# Exploring a minibinder for an HTH arsR-type protein

The target is an HTH arsR-type domain-containing protein from Lactobacillaceae.

Target sequence: MNHNCCPEEPNLTTRDLVTLEQAEQISQLFKILANPTRLRIIHALIKQESLSVSVLAEQIEMKPQAVSNQLQKLISDHIVTTQRSGNFIYYRIKDDCTALLLQRAWCLVEDTELIAKSEKIGALD

Starting binder sequence: NYYFEYENPTEAVLFYLDLKAIFGADPELGAEFEAFADEVLSDPDLSDEERIQAFDDFYDRNQ

Predicted structure:
Amino acid sequence: MNHNCCPEEPNLTTRDLVTLEQAEQISQLFKILANPTRLRIIHALIKQESLSVSVLAEQIEMKPQAVSNQLQKLISDHIVTTQRSGNFIYYRIKDDCTALLLQRAWCLVEDTELIAKSEKIGALD
Amino acid sequence: NYYFEYENPTEAVLFYLDLKAIFGADPELGAEFEAFADEVLSDPDLSDEERIQAFDDFYDRNQ
């Protein structure tokens, strides 16, 4: 249950304008996510809460070492966390906000494509 | 055609990749881990189980 992503949600209408430092921090978060391979890893971890490197590699059709390198970056940037069970390491999304962000980004992509398609059809008329 | 027919990473290699993802996030600990792992993986006298145990010991002392 991930009802409580960001329990103190910012009200963007009433907050002071983001400072340059705050904007840079937010910009760095988007830069971490701006990688197709990392997005596929993140989506796989959203679909199945806890996955090993070998299962991840199989699901996204990449070599385990390539997946390990990407997981290293996601752990360093606090997007992914680990849990040990026996002799296995399992990976999971650290904060449910990541899943909501991906969901909203996906909706935005689909909305933009629908708008672009509508404008193209209108122009041909 | 090495990667499809004979690309069968051992259990120790898979555990190494897990620990690489964890410890590589910290540059100093990552460098220490890679040096340790190179010794473990390159030692022809170690069994797969002995390699797993070595990595397990490293993990336990560095959590």
């Amino acid at each position: 249950m991930n009802h409580n992503c960001c329990p103190e949600e910012p009200n963007l209408t009433t907050r002071d304008l983001v400072t340059l430092e705050q904007a840079e921090q937010i910009s760095q978060l988007f830069k971490i996510l701006a990688n197709p391979t990392r997005l596929r890893i993140i989506h796989a971890l959203i679909k199945q809460e806890s996955l090993s490197v070998s299962v991840l590699a199989e699901q996204i059709e990449m070599k385990p070492q390539a997946v390990s390198n990407q997981l290293q970056k996601l752990i360093s940037d606090h997007i992914v966390t680990t849990q040990r069970s026996g002799n296995f390491i399992y990976y999971r999304i650290k904060d449910d906000c990541t899943a909501l962000l991906l969901q909203r980004a996906w909706c935005l992509v689909e909305d933009t494509e629908l708008i672009a398609k509508s404008e193209k059809i209108g122009a041909l008329d | 055609n090495y990667y499809f027919e004979y690309e069968n990473p051992t259990e120790a290699v898979l555990f190494y990749l897990d620990l690489k993802a964890i410890f590589g996030a910290d540059p100093e600990l990552g460098a220490e881990f890679e040096a340790f792992a190179d010794e473990v993986l390159s030692d022809p006298d170690l069994s797969d189980e002995e390699r797993i145990q070595a990595f397990d010991d490293f993990y336990d002392r560095n959590q």

Every structure and outcome here is a computer prediction rather than a laboratory measurement.

## 1. What does L14Y/L17Y/A21N do to the starting binder?

The variant ranks far lower, so the starting design remains the template. In the binder's first helix, L14 rests against target S54 and P64, L17 against P64, Q65 and S68, and A21 against L71 and Y91. Larger, more polar side chains may fit poorly here, but the variant cannot be placed reliably and no single replacement can be blamed.

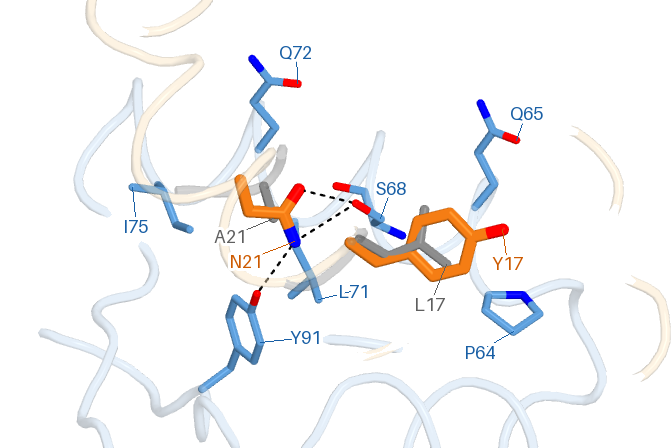
Binder A21N and L17Y (old side chains gray, new ones orange) with target P64, Q65, S68 and Y91 (blue). Dashes in these pictures mark polar contacts in a single prediction; the description keeps to bonds found in a majority of the models.

## 2. How does D56S/Y59W fare in the third helix?

The modelled interface improves, and this variant becomes the template. Binder position 56 trades a salt bridge to target R84 for a hydrogen bond, W59 keeps tyrosine's contacts with target R84 and I89, and binder I52 now meets target N87. Tryptophan's broader ring may cover the arginine and isoleucine better, though either replacement could account for the gain.

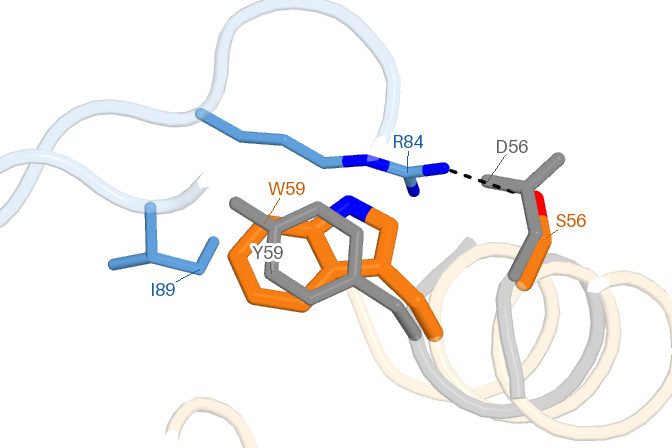
Binder Y59W and D56S beside target R84 and I89.

## 3. What comes of two arginines, E11R/L17R?

By the model, this variant is far less likely to bind, and its placement is uncertain. Binder E11 has no consistent partner, whereas L17 lies against target P64, Q65 and S68. Putting a charge into that packed spot is a plausible cost, although the charge reversal at 11 may also matter.

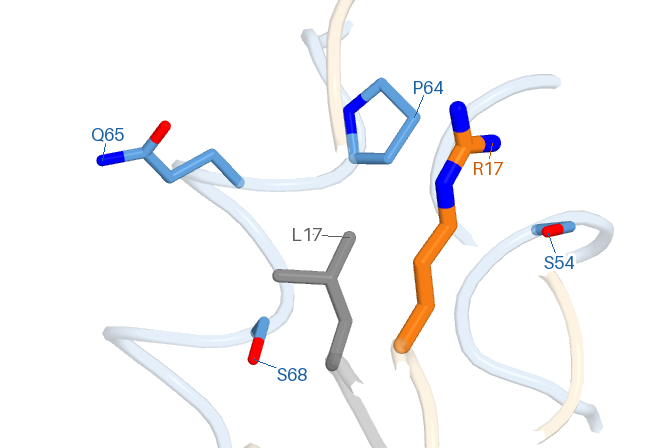
Binder L17R near target P64, Q65 and S68.

## 4. What is the effect of F15A/I22N?

The modelled interface deteriorates sharply. Binder A15 loses phenylalanine's contact with target N87, while N22 hydrogen-bonds to target T82 but gives up I89. Binder D18 and A21 also lose packing. The new hydrogen bond apparently cannot make up for the nonpolar surface removed from the first helix.

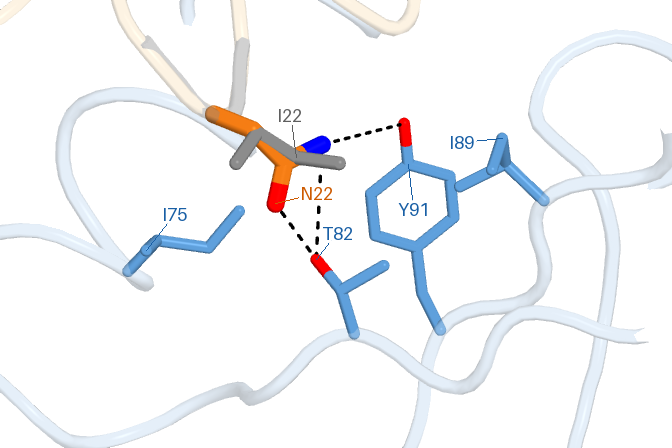
Binder I22N with target T82 and I89.

## 5. Where does D18F/I52L rank?

It ranks far below the template. Binder D18 normally sits among target V53, I89 and Y91, hydrogen-bonding to Y91, and binder I52 touches target N87. Phenylalanine needs more room and cannot form that side-chain bond, a possible explanation that stays tentative without a dependable model of the complex.

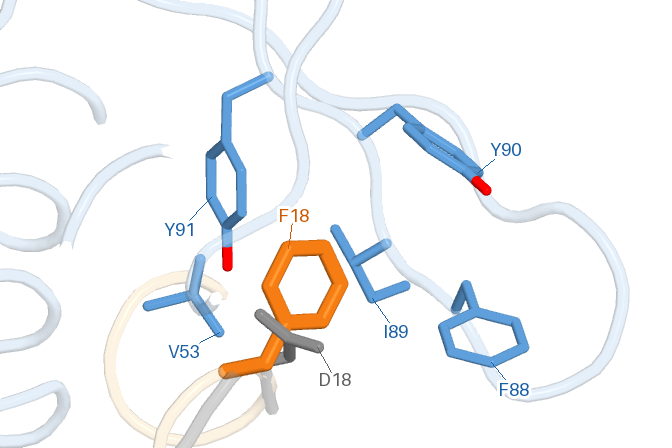
Binder D18F, overlaid on the template's pose, with target V53, I89 and Y91.

## 6. What happens with Y6F/P9F/A25V?

The variant is more likely to bind, by the model, and takes over as the template. In the binder's opening loop, F6 grazes target Q65, and F9 settles against target P64, which proline only brushed. In the first helix, V25 adds target I75 to the existing S76 contact. Extra nonpolar packing probably helps, though this variant cannot apportion the credit.

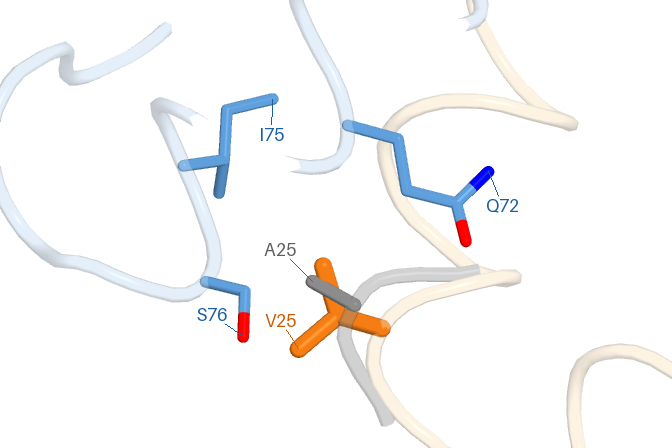
Binder A25V beside target Q72, I75 and S76.

## 7. Does L14M make a difference?

Yes, the variant ranks lower. Binder M14 touches target S54 and P64 just as leucine does, so the contacts do not explain the drop. Methionine's more flexible chain may cost more to hold in place.

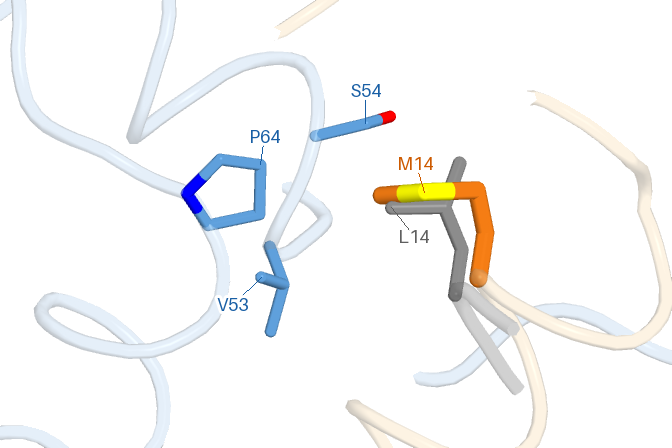
Binder L14M near target V53, S54 and P64.

## 8. How does the interface respond to F6Y/L17Y/A21L?

It deteriorates greatly in the model. Binder L21 reaches target S68, L71, Q72 and Y91, where alanine meets only Q72, but binder Y17 loses its hold on the target. Binder Y6 takes up target S54 and P64, while F9 and L14 lose their contacts there. The added bulk seems to disturb how the first helix sits.

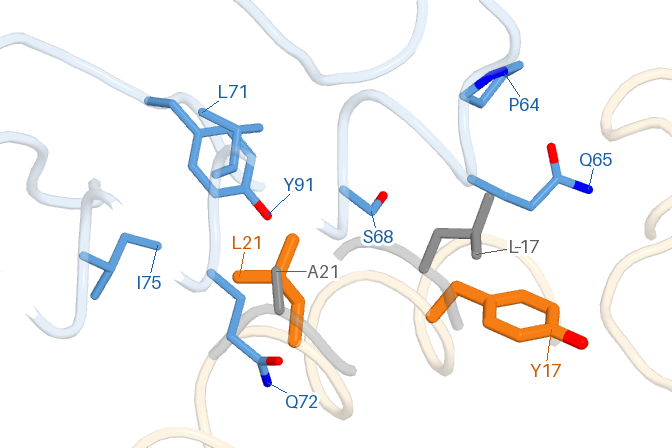
Binder A21L and L17Y with target P64, S68, L71, Q72 and Y91.

## 9. What follows from F4R/L14Y/D18N?

The ranking is essentially unchanged, and the template stays. Binder R4 keeps a backbone hydrogen bond to target Q65, Y14 still meets target S54 and P64, and N18 preserves aspartate's contacts, including the hydrogen bond to target Y91. This suggests that position 18 can do without a negative charge, although the replacements could offset one another.

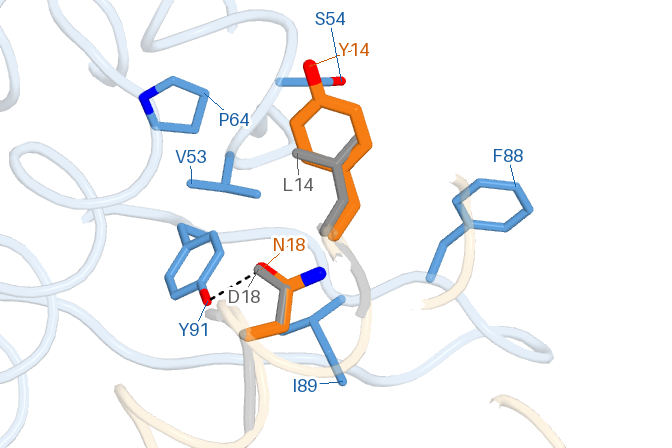
Binder D18N and L14Y with target V53, S54, P64, I89 and Y91.

## 10. How does L14F/L17Y/V25L compare with the template?

It is much less likely to bind, by the model. All three binder positions keep their partners, and L25 adds target Q72. Binder D18 loses its packing against target Y91 but gains hydrogen bonds, so the contacts offer no clear explanation. L17Y is a suspect, since it also appears in variants 1 and 8, but it is never tested alone.

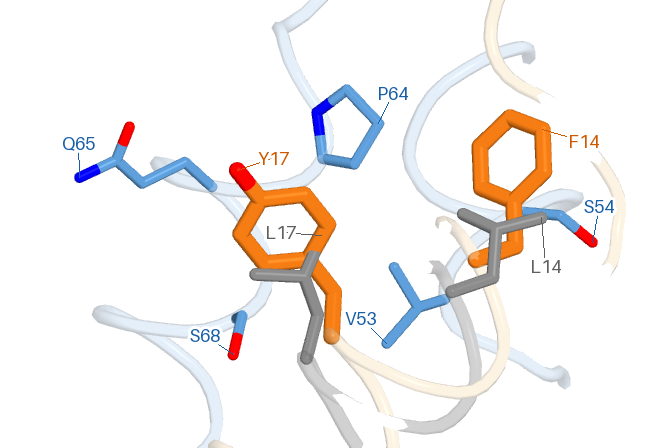
Binder L17Y and L14F beside target S54, P64, Q65 and S68.

## 11. What does A21V do on its own?

The ranking falls steeply. Binder V21 touches target S68 and I75 as well as alanine's partner, Q72. The likely reading is that the helix runs very close to the target here, so the additional contacts reflect crowding.

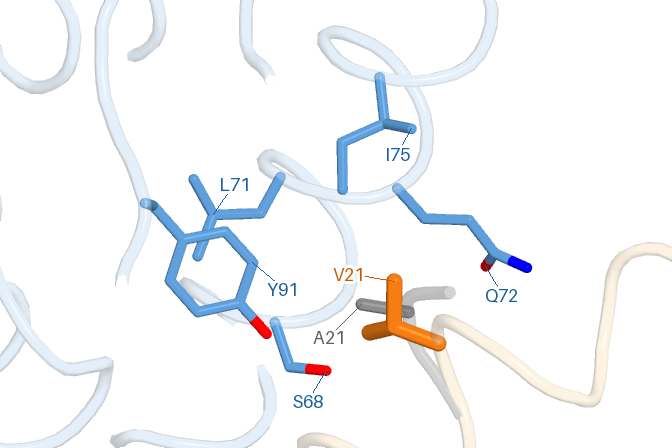
Binder A21V among target S68, Q72 and I75.

## 12. And what about F9A in the loop?

The modelled interface deteriorates. Binder F9 lies against target P64, while alanine makes no lasting contact. Aromatic rings stack well on proline, and this single replacement supports a useful role for the ring.

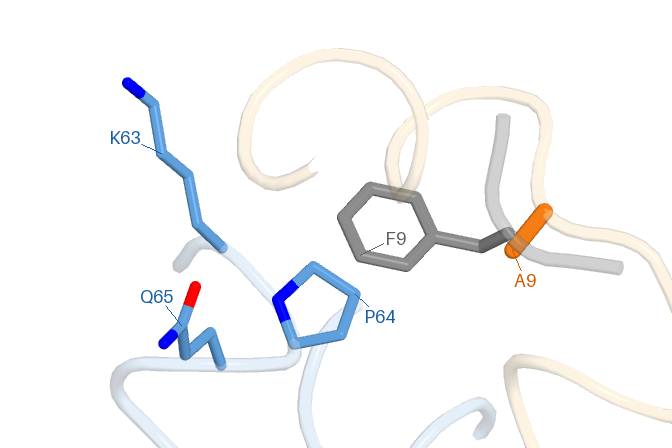
Binder F9A near target K63, P64 and Q65.

## 13. What changes with L14I?

The variant ranks higher and is carried forward as the template. Binder I14 keeps target P64 but contacts V53 instead of S54, while binder D18 lets go of V53. Isoleucine branches closer to the backbone than leucine, which may direct its nonpolar surface toward the valine, a better chemical match than serine.

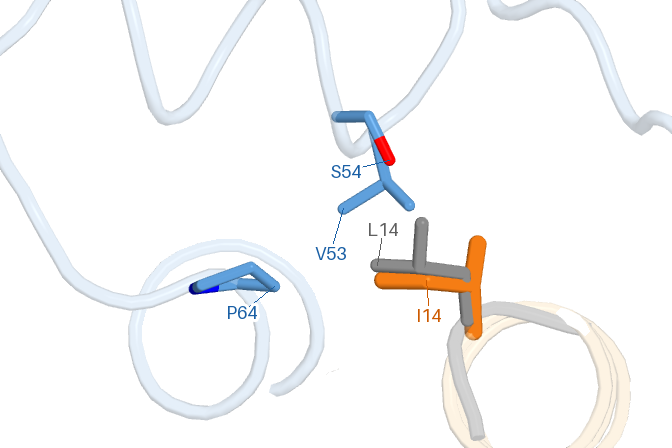
Binder L14I with target V53, S54 and P64.

## 14. How does E5S/F6Y/V25T turn out?

Binding becomes far less likely, by the model. Binder positions 5 and 6 lose touch with target Q65. Binder T25 still meets target I75 and S76, but I14 loses target V53, and the backbone hydrogen bond to target Q72 passes from binder G24 to K20. Hydroxyl groups may be unwelcome at 6 or 25, though their effects cannot be separated.

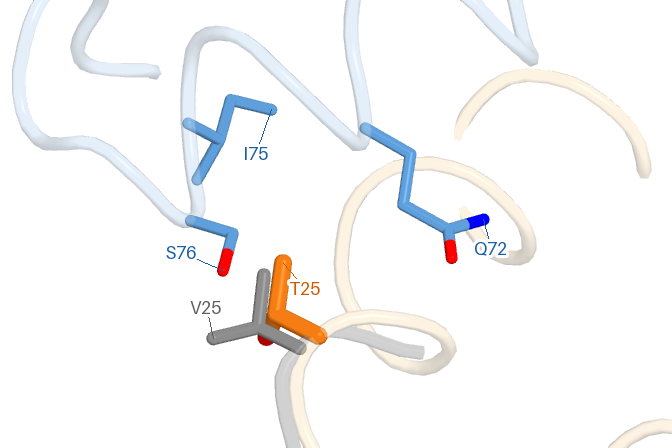
Binder V25T beside target Q72, I75 and S76.

## 15. What is the result of F4W/L17V/A21R?

The variant ranks far lower, with no trustworthy position on the target. In the template, binder F4 skims target Q65, L17 covers P64, Q65 and S68, and A21 meets Q72. Arginine probably overfills a site that already disfavors valine, and shortening residue 17 may remove useful packing.

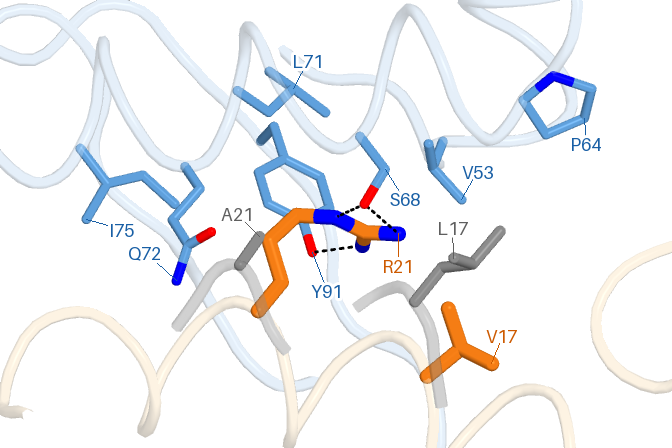
Binder A21R and L17V with target P64, S68, Q72 and Y91.

## 16. Where does F9A/F15A/S56R lead?

The modelled interface deteriorates severely. The alanines lose the rings' contacts with target P64 and N87, binder R56 hydrogen-bonds to target N87 instead of R84, and the binder shifts. A salt bridge forms between binder D60 and target R84, but it seems a poor exchange for the lost aromatic packing.

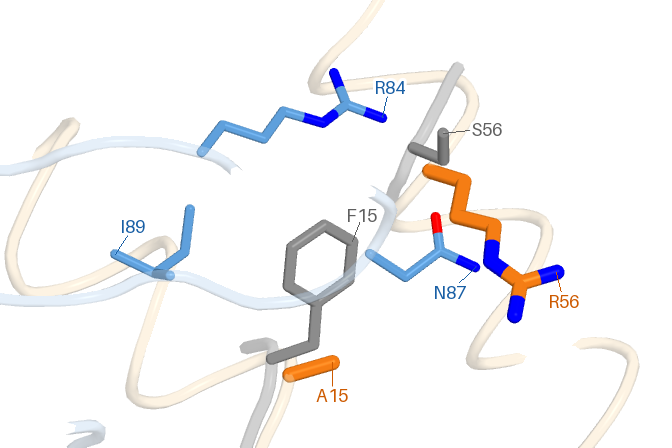
Binder S56R and F15A near target R84, N87 and I89.

## 17. Does G24A alter the prediction?

The variant ranks about level with the template, which is retained. Binder G24 makes a backbone hydrogen bond to target Q72, whereas alanine rests against that residue, and binder L17 loses some contact with target S68. These small changes appear to balance out.

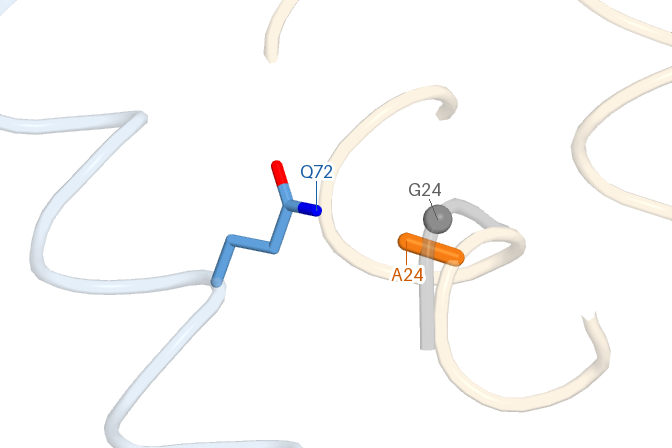
Binder G24A beside target Q72.

## Which design ranks highest overall?

Variant 13 does, and it ranks far above the starting binder. It carries Y6F/P9F/L14I/A25V/D56S/Y59W, and its interface is predicted with confidence.

Final binder sequence: NYYFEFENFTEAVIFYLDLKAIFGVDPELGAEFEAFADEVLSDPDLSDEERIQAFSDFWDRNQ

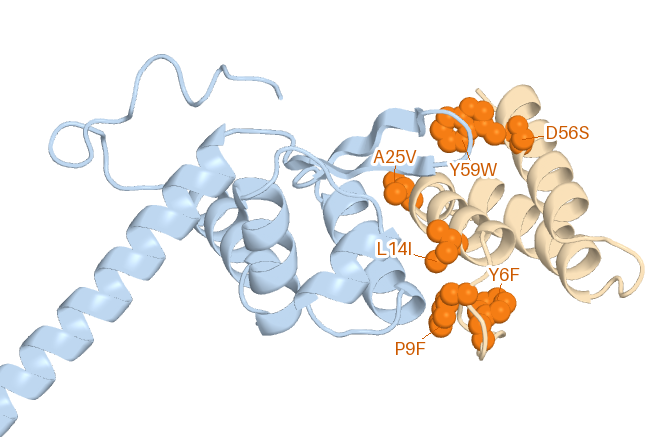
The final complex, with the target pale blue, the binder pale orange and side chains that differ from the start as orange spheres.

## What does this target want from a binder?

The predictions favor a closely fitting, mostly nonpolar face on the binder's first helix. At position 14, against target V53 and P64, isoleucine ranks above leucine and methionine below it. Position 21, next to target Q72, favors staying as small as alanine. On evidence from combined replacements only, the model also favors binder L17 against target P64, Q65 and S68, I22 against T82 and I89, and V25 against I75 and S76. Binder position 18 appears to suit a compact hydrogen-bonding partner for target Y91, either aspartate or asparagine.

Around this core, the predictions favor aromatic rings: binder F9 on target P64 and, less directly supported, F6 on Q65, F15 on N87, and W59 on R84 and I89. Binder I52 adds contact with target N87, and S56 hydrogen-bonds to target R84.

They argue against enlarging binder position 21 or trimming the ring at 9. Variants that replace L17, remove the ring at 15 or make 22 or 25 polar also fare badly, always alongside other changes. Extra contacts alone are a poor guide, since a side chain can touch more of this target while the modelled interface deteriorates.